# Refining a minibinder against a fluoroquinolone export protein

The starting design was a 63-residue, four-helix minibinder set against the fluoroquinolones export ATP-binding protein from the Terrabacteria group. All structures and binding effects described here, however plausible, were computed rather than measured.

Target: MKTEGGFKLQNIAFMKNVTKEFQGNKVLKNLTFSIEKGEIFGFLGPSGAGKTTIIKLLTSQLVADSGEIKVFGKDVNEHKKDVFKYFGILSDNSGVYDRLSVLDNLMLFAEINGVPKNNVLEILEKIGLSEAIKKEAKKLSKGMKQRLMIARAVIHRPKLLFLDEPTSSLDPGSTLEIHKLLRKLNEEGTTIFLTTHNMEEADKLCDRIAFLNFGEIVDIGSPQTLKLKYVNDDIKVILKGSDKEILLKNNIEGAQKIKDWMEQGRLLTIHSMEPSLEKIFLKITGREL

Starting binder: MKELFRIILNYPRVQEFLNSDPEEKEKILKEFEKAFEEFIKKYPDSLKKETRFALNYLKSLMK

Predicted complex (target, then binder):
């Protein structure tokens, strides 16, 4: 929906001041954030930071102790059954049924959702398993099983897809294949919410991320915005004929040295010092990954 | 053994069933019965038992 002036906010989901406790232990502490339609949004943080709890609250598997949660414009407590058909979930308690073929692992859930077999075949092509449709699922690699589970989560073509640690324990090649699949789904209109502790995955895949630590959002934004926010004023220079890194301040004195080296033809590279997401997390929290 | 049962219980439409009022539960369960019975027709007896066990569990929750 547009507003006059071309500015609008289209939140497909949000939390406002959400707290969740288990047996007196606050797992989530006054969380506020939103997910924009059409983005890949990532919750990034270490194990035990509350990432899975967030998914369960957004999907009505848990009830918040306080605060407000809306998905598709409806409070999750009031209209949760109305939103089921519009979202898919991949959780850590999911798996494939090893004794069924690739195709058969999907067909029960296709029947449950009234999805024709031809649509299942299209999804199998999208996940790169068309040539394995009759293969027993127990013979699939971990990466192939993960793609099959994603296919099951999207068999009914949801508008919002929730993924809890979708590439944990996968090799780099399999991780790349999952990322390609998720980008394709997103380009086709699926909004994606994922959790991860892999900072490189968040950096490469997500449009926006939230850093989660001990149940709190400690910062939020695009990877690039966050990197610029935490850049220091150091400039890294390498001169011709040397591999030594020289650090200068971004000031008049540093500018004069750079000018002199450029005039002498000695300058090889000049770079700002943008931190990785890992370094940003450490700086904000004092906590390594 | 109970691997298919776990997969079914964690599926979002089954979670919708679990959280629905009795009238809506009955409606959704009829859809599940139809889908599960079509699935059962296609597969060997051992898979029929696991699939039917899952369906019977969902029926038991109507009370």
């Amino acid at each position: 929906m547009k507003t006059e002036g071309g500015f609008k906010l289209q939140n497909i989901a949000f939390m406002k001041n959400v707290t969740k406790e288990f047996q007196g232990n606050k797992v989530l502490k006054n969380l506020t954030f939103s997910i924009e339609k059409g983005e890949i949004f990532g919750f990034l943080g270490p194990s035990g930071a509350g990432k899975t709890t967030i998914i369960k609250l957004l999907t009505s598997q848990l009830v918040a102790d306080s605060g407000e949660i809306k998905v598709f414009g409806k409070d999750v407590n009031e209209h949760k059954k109305d939103v089921f058909k519009y979202f898919g979930i991949l959780s850590d308690n999911s798996g494939v049924y090893d004794r069924l073929s690739v195709l058969d692992n999907l067909m029960l859930f296709a029947e449950i959702n009234g999805v024709p077999k031809n649509n299942v075949l299209e999804i199998l092509e999208k996940i790169g398993l068309s040539e394995a449709i009759k293969k027993e699922a127990k013979k699939l690699s971990k990466g192939m099983k993960q793609r099959l589970m994603i296919a099951r989560a999207v068999i009914h073509r949801p508008k919002l897809l929730f993924l809890d640690e979708p590439t944990s324990s996968l090799d780099p090649g399999s991780t790349l294949e999952i990322h390609k699949l998720l980008r394709k789904l997103n380009e086709e209109g699926t909004t994606i919410f994922l959790t991860t502790h892999n900072m490189e995955e968040a950096d490469k895949l997500c449009d926006r991320i939230a850093f989660l630590n001990f149940g709190e959002i400690v910062d939020i934004g695009s990877p690039q915005t966050l990197k610029l926010k935490y850049v220091n004023d150091d400039i890294k220079v390498i001169l011709k004929g040397s591999d030594k890194e020289i650090l200068l301040k971004n000031n008049i004195e540093g500018a004069q040295k750079i000018k002199d080296w450029m005039e002498q033809g000695r300058l090889l590279t000049i770079h700002s010092m943008e931190p990785s997401l890992e370094k940003i997390f450490l700086k904000i929290t004092g906590r390594e990954l | 053994m109970k691997e298919l049962f776990r997969i079914i219980l964690n599926y979002p439409r089954v979670q919708e069933f679990l959280n629905s009022d009795p009238e809506e539960k009955e409606k959704i369960l009829k859809e599940f019965e139809k889908a599960f019975e079509e699935f059962i027709k296609k597969y060997p007896d051992s898979l029929k038992k696991e699939t039917r066990f899952a369906l019977n569990y969902l029926k038991s929750l109507m009370k």

The binder's first and third helices covered a hydrophobic patch formed by target L108, F109 and I112, with binder Y11 alongside. Its second helix reached target K81, F84 and I89, and its fourth lay against target Y97, R99 and L100.

## 1. L4T+F39Y+Y43W+S46N

Binder L4 rested on target Y97 and F39 on target L108, while Y43 and S46 hydrogen-bonded to target D104 and R99, respectively. The variant was predicted to be severely damaging.

No reliable pose emerged. Adding hydroxyl groups at two hydrophobic contacts may have been costly, but four simultaneous replacements obscured the cause.

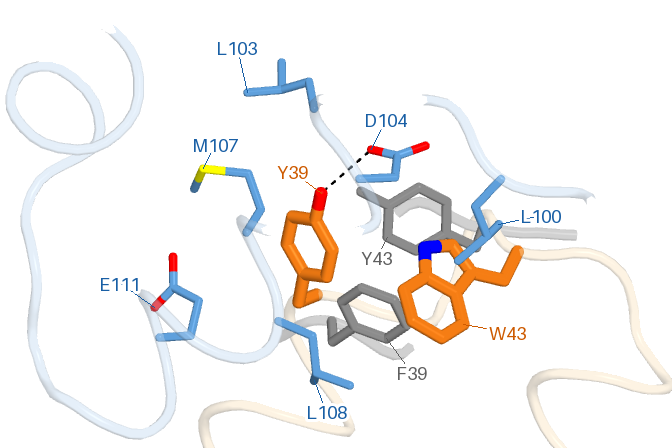
F39Y and Y43W near target D104 and L108, with old side chains gray, new ones orange and target residues blue. The close-ups each come from a single predicted structure, whose polar contacts are dashed; the discussion ignores those that don't recur across predictions.

## 2. E16L+A35N+Y43M+E50D

Binder E16 lay against target K81 and F84, A35 against target E111 and I112, and Y43 against target D104. E50 hydrogen-bonded to target Y97 and formed a salt bridge with target R99. The result was a predicted loss.

The binder's placement became uncertain. Asparagine may have fitted poorly in the space occupied by the small A35.

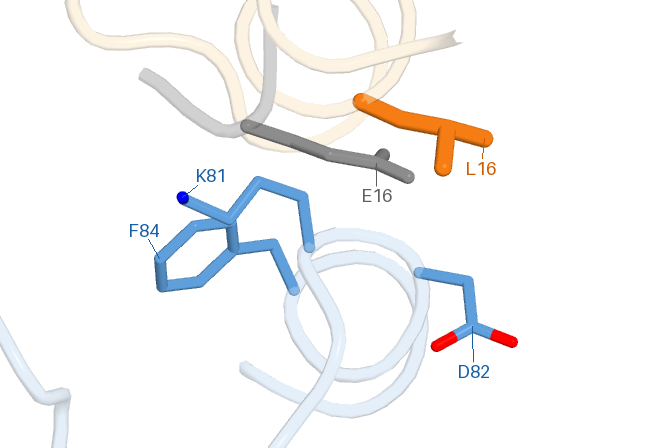
E16L beside target K81 and F84.

## 3. E38H+T51I+L58F

Binder E38, T51 and L58 had no lasting contact with the target. Replacing them was predicted to be advantageous, and this variant became the running best.

H38 packed against target E111 and hydrogen-bonded to it, although binder K42 lost its salt bridge there and L47 left target L100. Removing a negative charge near a target glutamate plausibly helped. I51 and F58 made no stable target contacts, but may have firmed up the binder's fold.

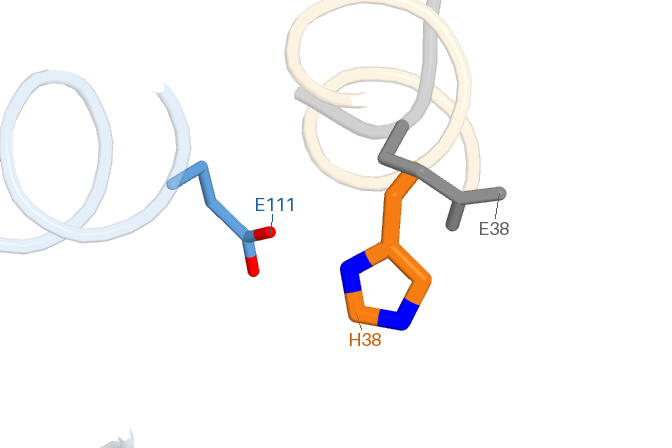
E38H beside target E111.

## 4. E16W+S20Y+D21Q

In the running best, all three binder residues met target K81, D21 through a salt bridge, and E16 also touched target F84. These replacements were predicted to be harmful.

W16 spread over target S60, V83 and F84, and Y20 hydrogen-bonded to the backbone of target K81. However, Q21 lost contact, and binder H38 lost its hydrogen bond. The added aromatic surface apparently did not make up for the polar interactions given up.

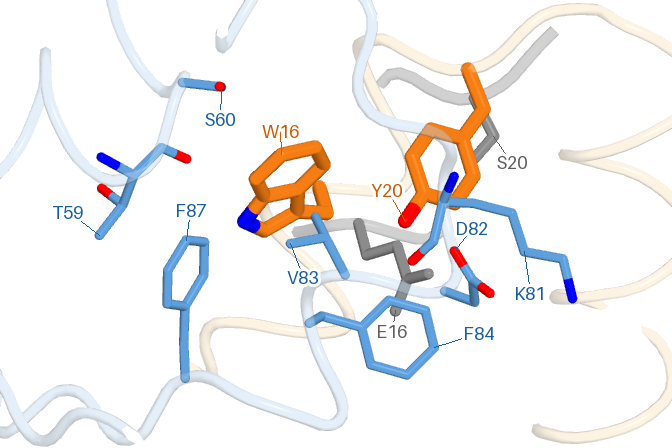
E16W and S20Y near target S60, K81, V83 and F84.

## 5. Y11N+P12V+E16G+S20N

Binder Y11 packed against target F109 and R152 and hydrogen-bonded to target N113. P12 touched target I89, E16 and S20 met target K81, and E16 also reached target F84. A large predicted loss followed.

The complex could not be modelled with confidence. Asparagine lacks tyrosine's broad ring, and glycine tends to loosen a helix, so both packing and shape may have suffered.

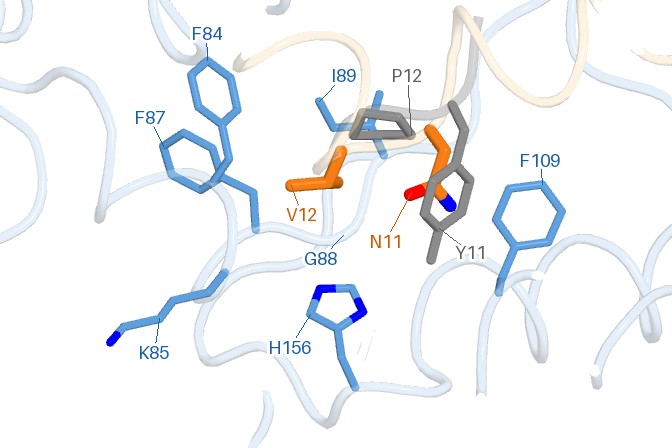
Y11N and P12V near target F84, I89 and F109.

## 6. I7V+E24D+F36L+E50T

Binder I7 sat against target V96, Y97 and F109, and F36 against target L108 and I112. E24 touched target K81, while E50 only grazed target Y97. The combination was predicted to be very harmful.

It yielded no dependable pose. All four side chains shrank, and trimming I7 and F36 together may have left gaps over the hydrophobic patch.

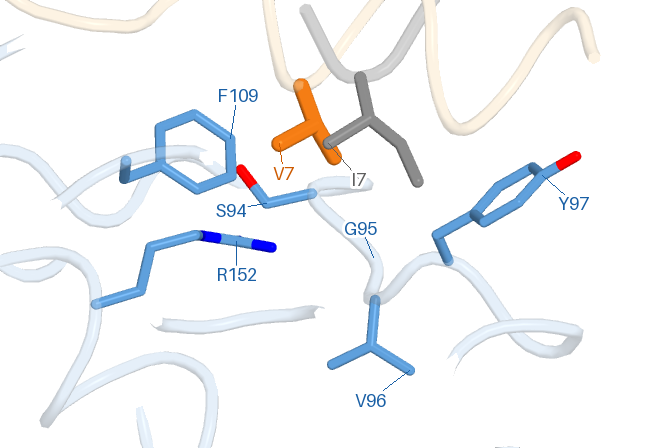
I7V beside target V96, Y97 and F109.

## 7. R13L+E24K+E50V

Binder R13 leaned on target I112, E24 touched target K81, and E50 brushed target Y97. Here the prediction was a heavy loss.

With the binding mode unresolved, the reason was uncertain. Leucine would seem to suit target I112, but it cannot offer arginine's reach or hydrogen bonds to the polar groups around it.

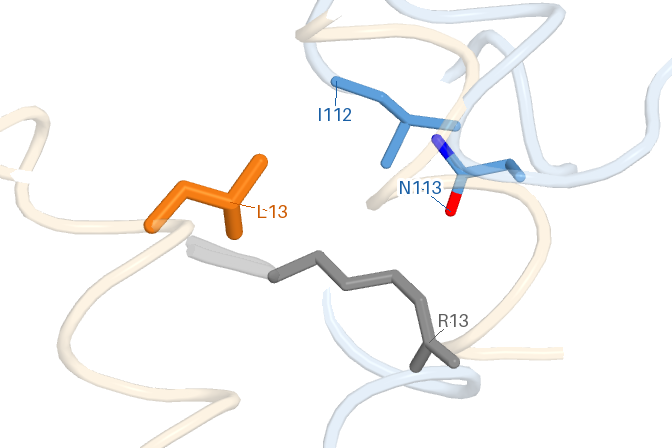
R13L near target I112 and N113, with the variant overlaid on the earlier design's pose.

## 8. I8P+N10D+Y11N+R13K

Binder I8 touched target L108, N10 skimmed target N93, and R13 rested on target I112. Y11 spanned target F109, N113 and R152. This set was predicted to be damaging.

The binder shifted. D10 met target I89 and hydrogen-bonded to target S91, P8 touched target F109, and K13 stayed on target I112. N11 kept only target F109, which binder I7 no longer reached. Losing the tyrosine's contacts and putting proline in a helix were both plausible causes.

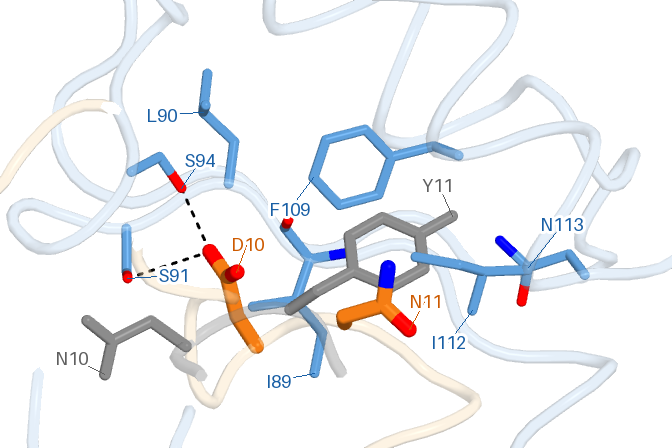
Y11N and N10D near target I89, S91, F109 and N113.

## 9. Y11L+P12E+R13P+F39L

Binder Y11, P12 and R13 lay in a row against target residues including F109, I89 and I112, while F39 covered target M107 and L108. The variant was predicted to be strongly damaging.

No trustworthy pose was found. Proline often suits the start of a helix, so moving it from position 12 to 13 may have distorted this segment, just as Y11 lost its ring and hydroxyl.

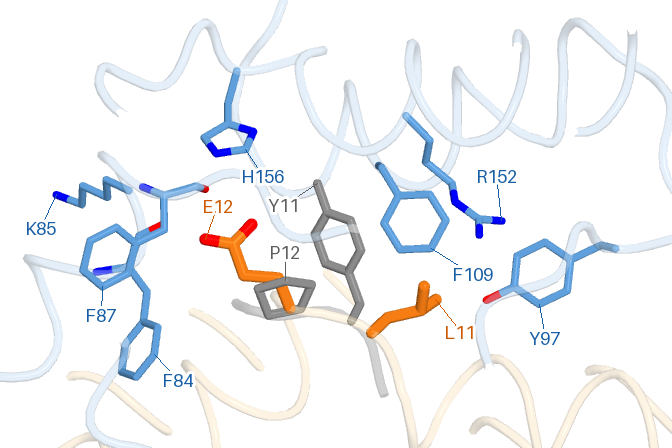
Y11L and P12E near target F84, F87, F109 and R152.

## 10. L4V+A35L+F39Y+Y43F

Binder L4 touched target Y97, A35 met target E111, F39 covered target M107 and L108, and Y43 hydrogen-bonded to target D104. The outcome was a steep predicted loss.

The model settled on no convincing arrangement. Enlarging positions 35 and 39 may have crowded the third helix against the target, as in the variants that enlarged either one.

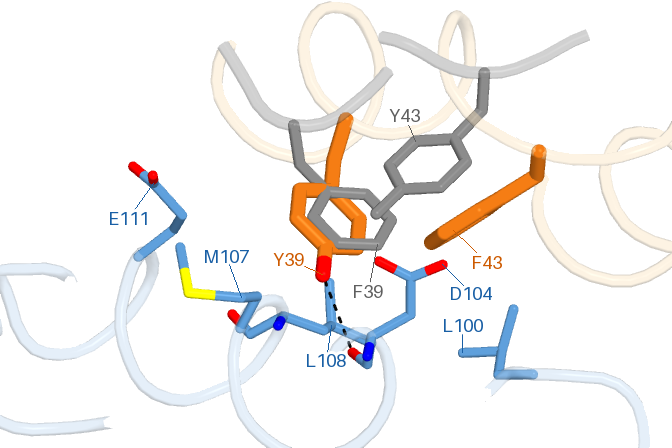
F39Y and Y43F near target D104, M107 and L108.

## 11. E16Y+A35K+L47V+E50L

Binder E16 contacted target K81 and F84, and A35 contacted target E111. L47 and, faintly, E50 touched target Y97. Together, the replacements were predicted to be harmful.

In a shifted pose, Y16 hydrogen-bonded to the backbone of target H79 and K80, and V47 met target R99 and L100. K35 and L50 had no steady partners. Binder I7, I8 and F32 lost target F109, L108 and I112, respectively, suggesting that contacts at the rim could not replace central packing.

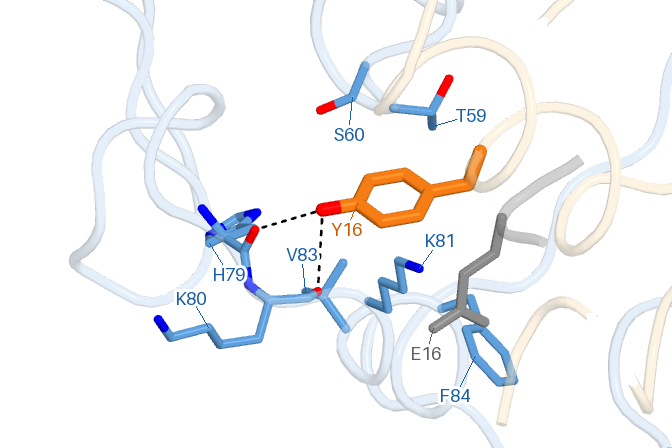
E16Y among target S60, H79, K80, K81 and V83.

## 12. M1K+P12D+D21S+Y43M

Binder M1 made no regular target contact, P12 touched target I89, D21 paired with target K81, and Y43 hydrogen-bonded to target D104. This combination was predicted to be highly damaging.

Its pose remained undetermined. Aspartate at position 12 would have put a charge near the nonpolar target F84, F87 and I89, a likely mismatch.

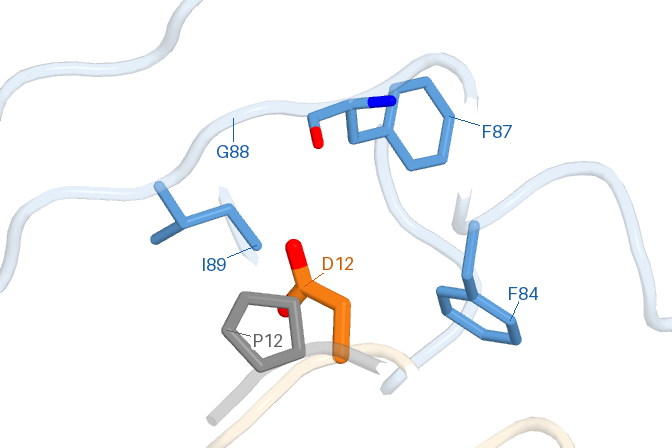
P12D near target F84, F87 and I89.

## 13. E16P+D21S+E24R+Y43E

Binder E16, D21 and E24 clustered around target K81, with E16 also on target F84, and Y43 bonded to target D104. The variant was predicted to be tolerated, with essentially no change, and the running best stood.

The pose moved. P16 still touched target K81, but S21, R24 and E43 had no steady contacts. Binder I8 gained target I112 as R13 and F32 left it, and R13 hydrogen-bonded to target N113. These exchanges may have balanced out, suggesting that neither the three acids nor Y43 was indispensable.

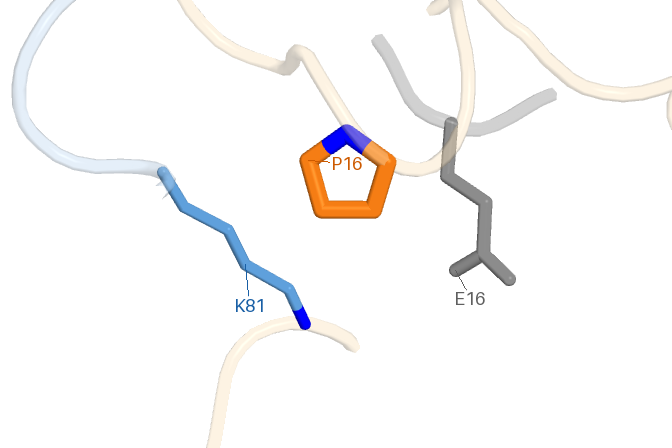
E16P beside target K81, with the old binder superimposed on the new pose.

## 14. Q15R+E31I+F39L+L47D

Binder Q15 and E31 had no consistent target partners, F39 covered target M107 and L108, and L47 touched target Y97. The result was a large predicted gain, and all four replacements entered the running best.

R15 hydrogen-bonded to the backbone of target T59 and S60 and lay on target F84. I31 reached target I112, L39 fitted against target L100, D104 and L108, and D47 formed a salt bridge with target R99. Binder P12 also gained target F84 and F87, though I8 left target L108 and F36 left target I112.

Each new side chain seemed to complement its surroundings, but none was tested alone. F39L had also appeared in variant 9, so it did not ensure a gain.

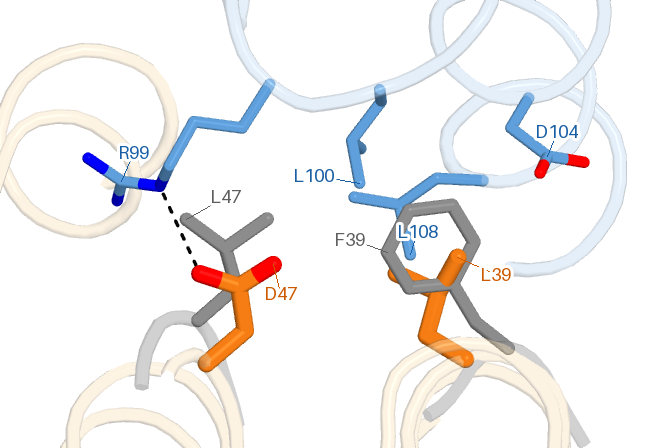
F39L and L47D near target R99, L100, D104 and L108, with the old binder superimposed on the new pose.

## 15. I8M

Binder I8 now rested on target F109. This single replacement was predicted to be helpful and was carried forward.

M8 kept that contact, while binder L4 gained target G95 and V96 and binder N19 left target K81. Flexible, unbranched methionine probably let the first helix settle more closely.

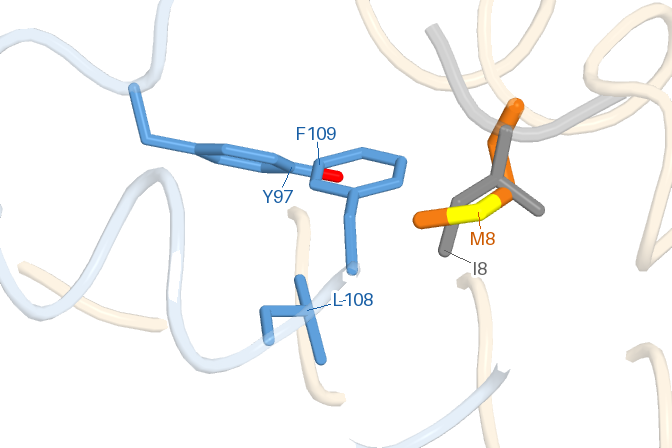
I8M near target Y97, L108 and F109.

## What the target wants

Variant 15 was the best overall, combining I8M+Q15R+E31I+E38H+F39L+L47D+T51I+L58F for a large predicted gain over the start and a confidently modelled interface.

Final binder: MKELFRIMLNYPRVREFLNSDPEEKEKILKIFEKAFEHLIKKYPDSDKKEIRFALNYFKSLMK

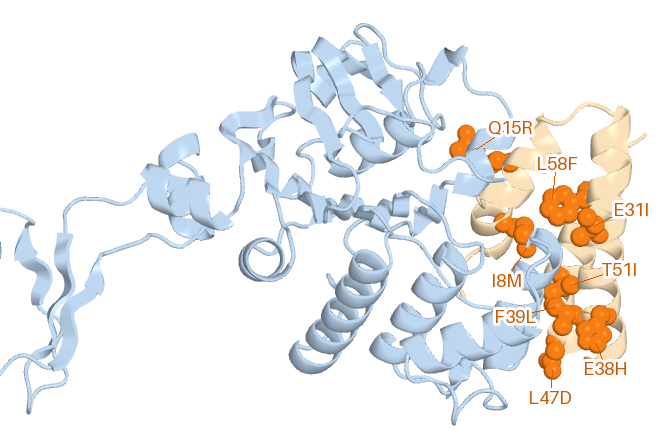
The final complex, with the target pale blue, the binder pale orange and side chains that differ from the start as orange spheres.

The predictions favored nonpolar side chains over target L108, F109 and I112, supplied by binder M8, I31, F32, F36 and L39, with L4 and I51 on target Y97. They also favored keeping binder Y11, P12 and R13, which offered a hydrogen-bonding ring for target F109 and N113, a rigid nonpolar residue for target F84 and F87, and a long donor for the backbone of target I112. At the edges, they favored arginine at binder position 15 for the backbone of target T59 and S60, and aspartate at 47 for target R99.

The predictions disfavored variants with a charge at binder position 12, a side chain larger than alanine at 35, tyrosine at 39, or aromatic bulk at 16. Because only I8M was tested alone, the other preferences remained inferences from combinations.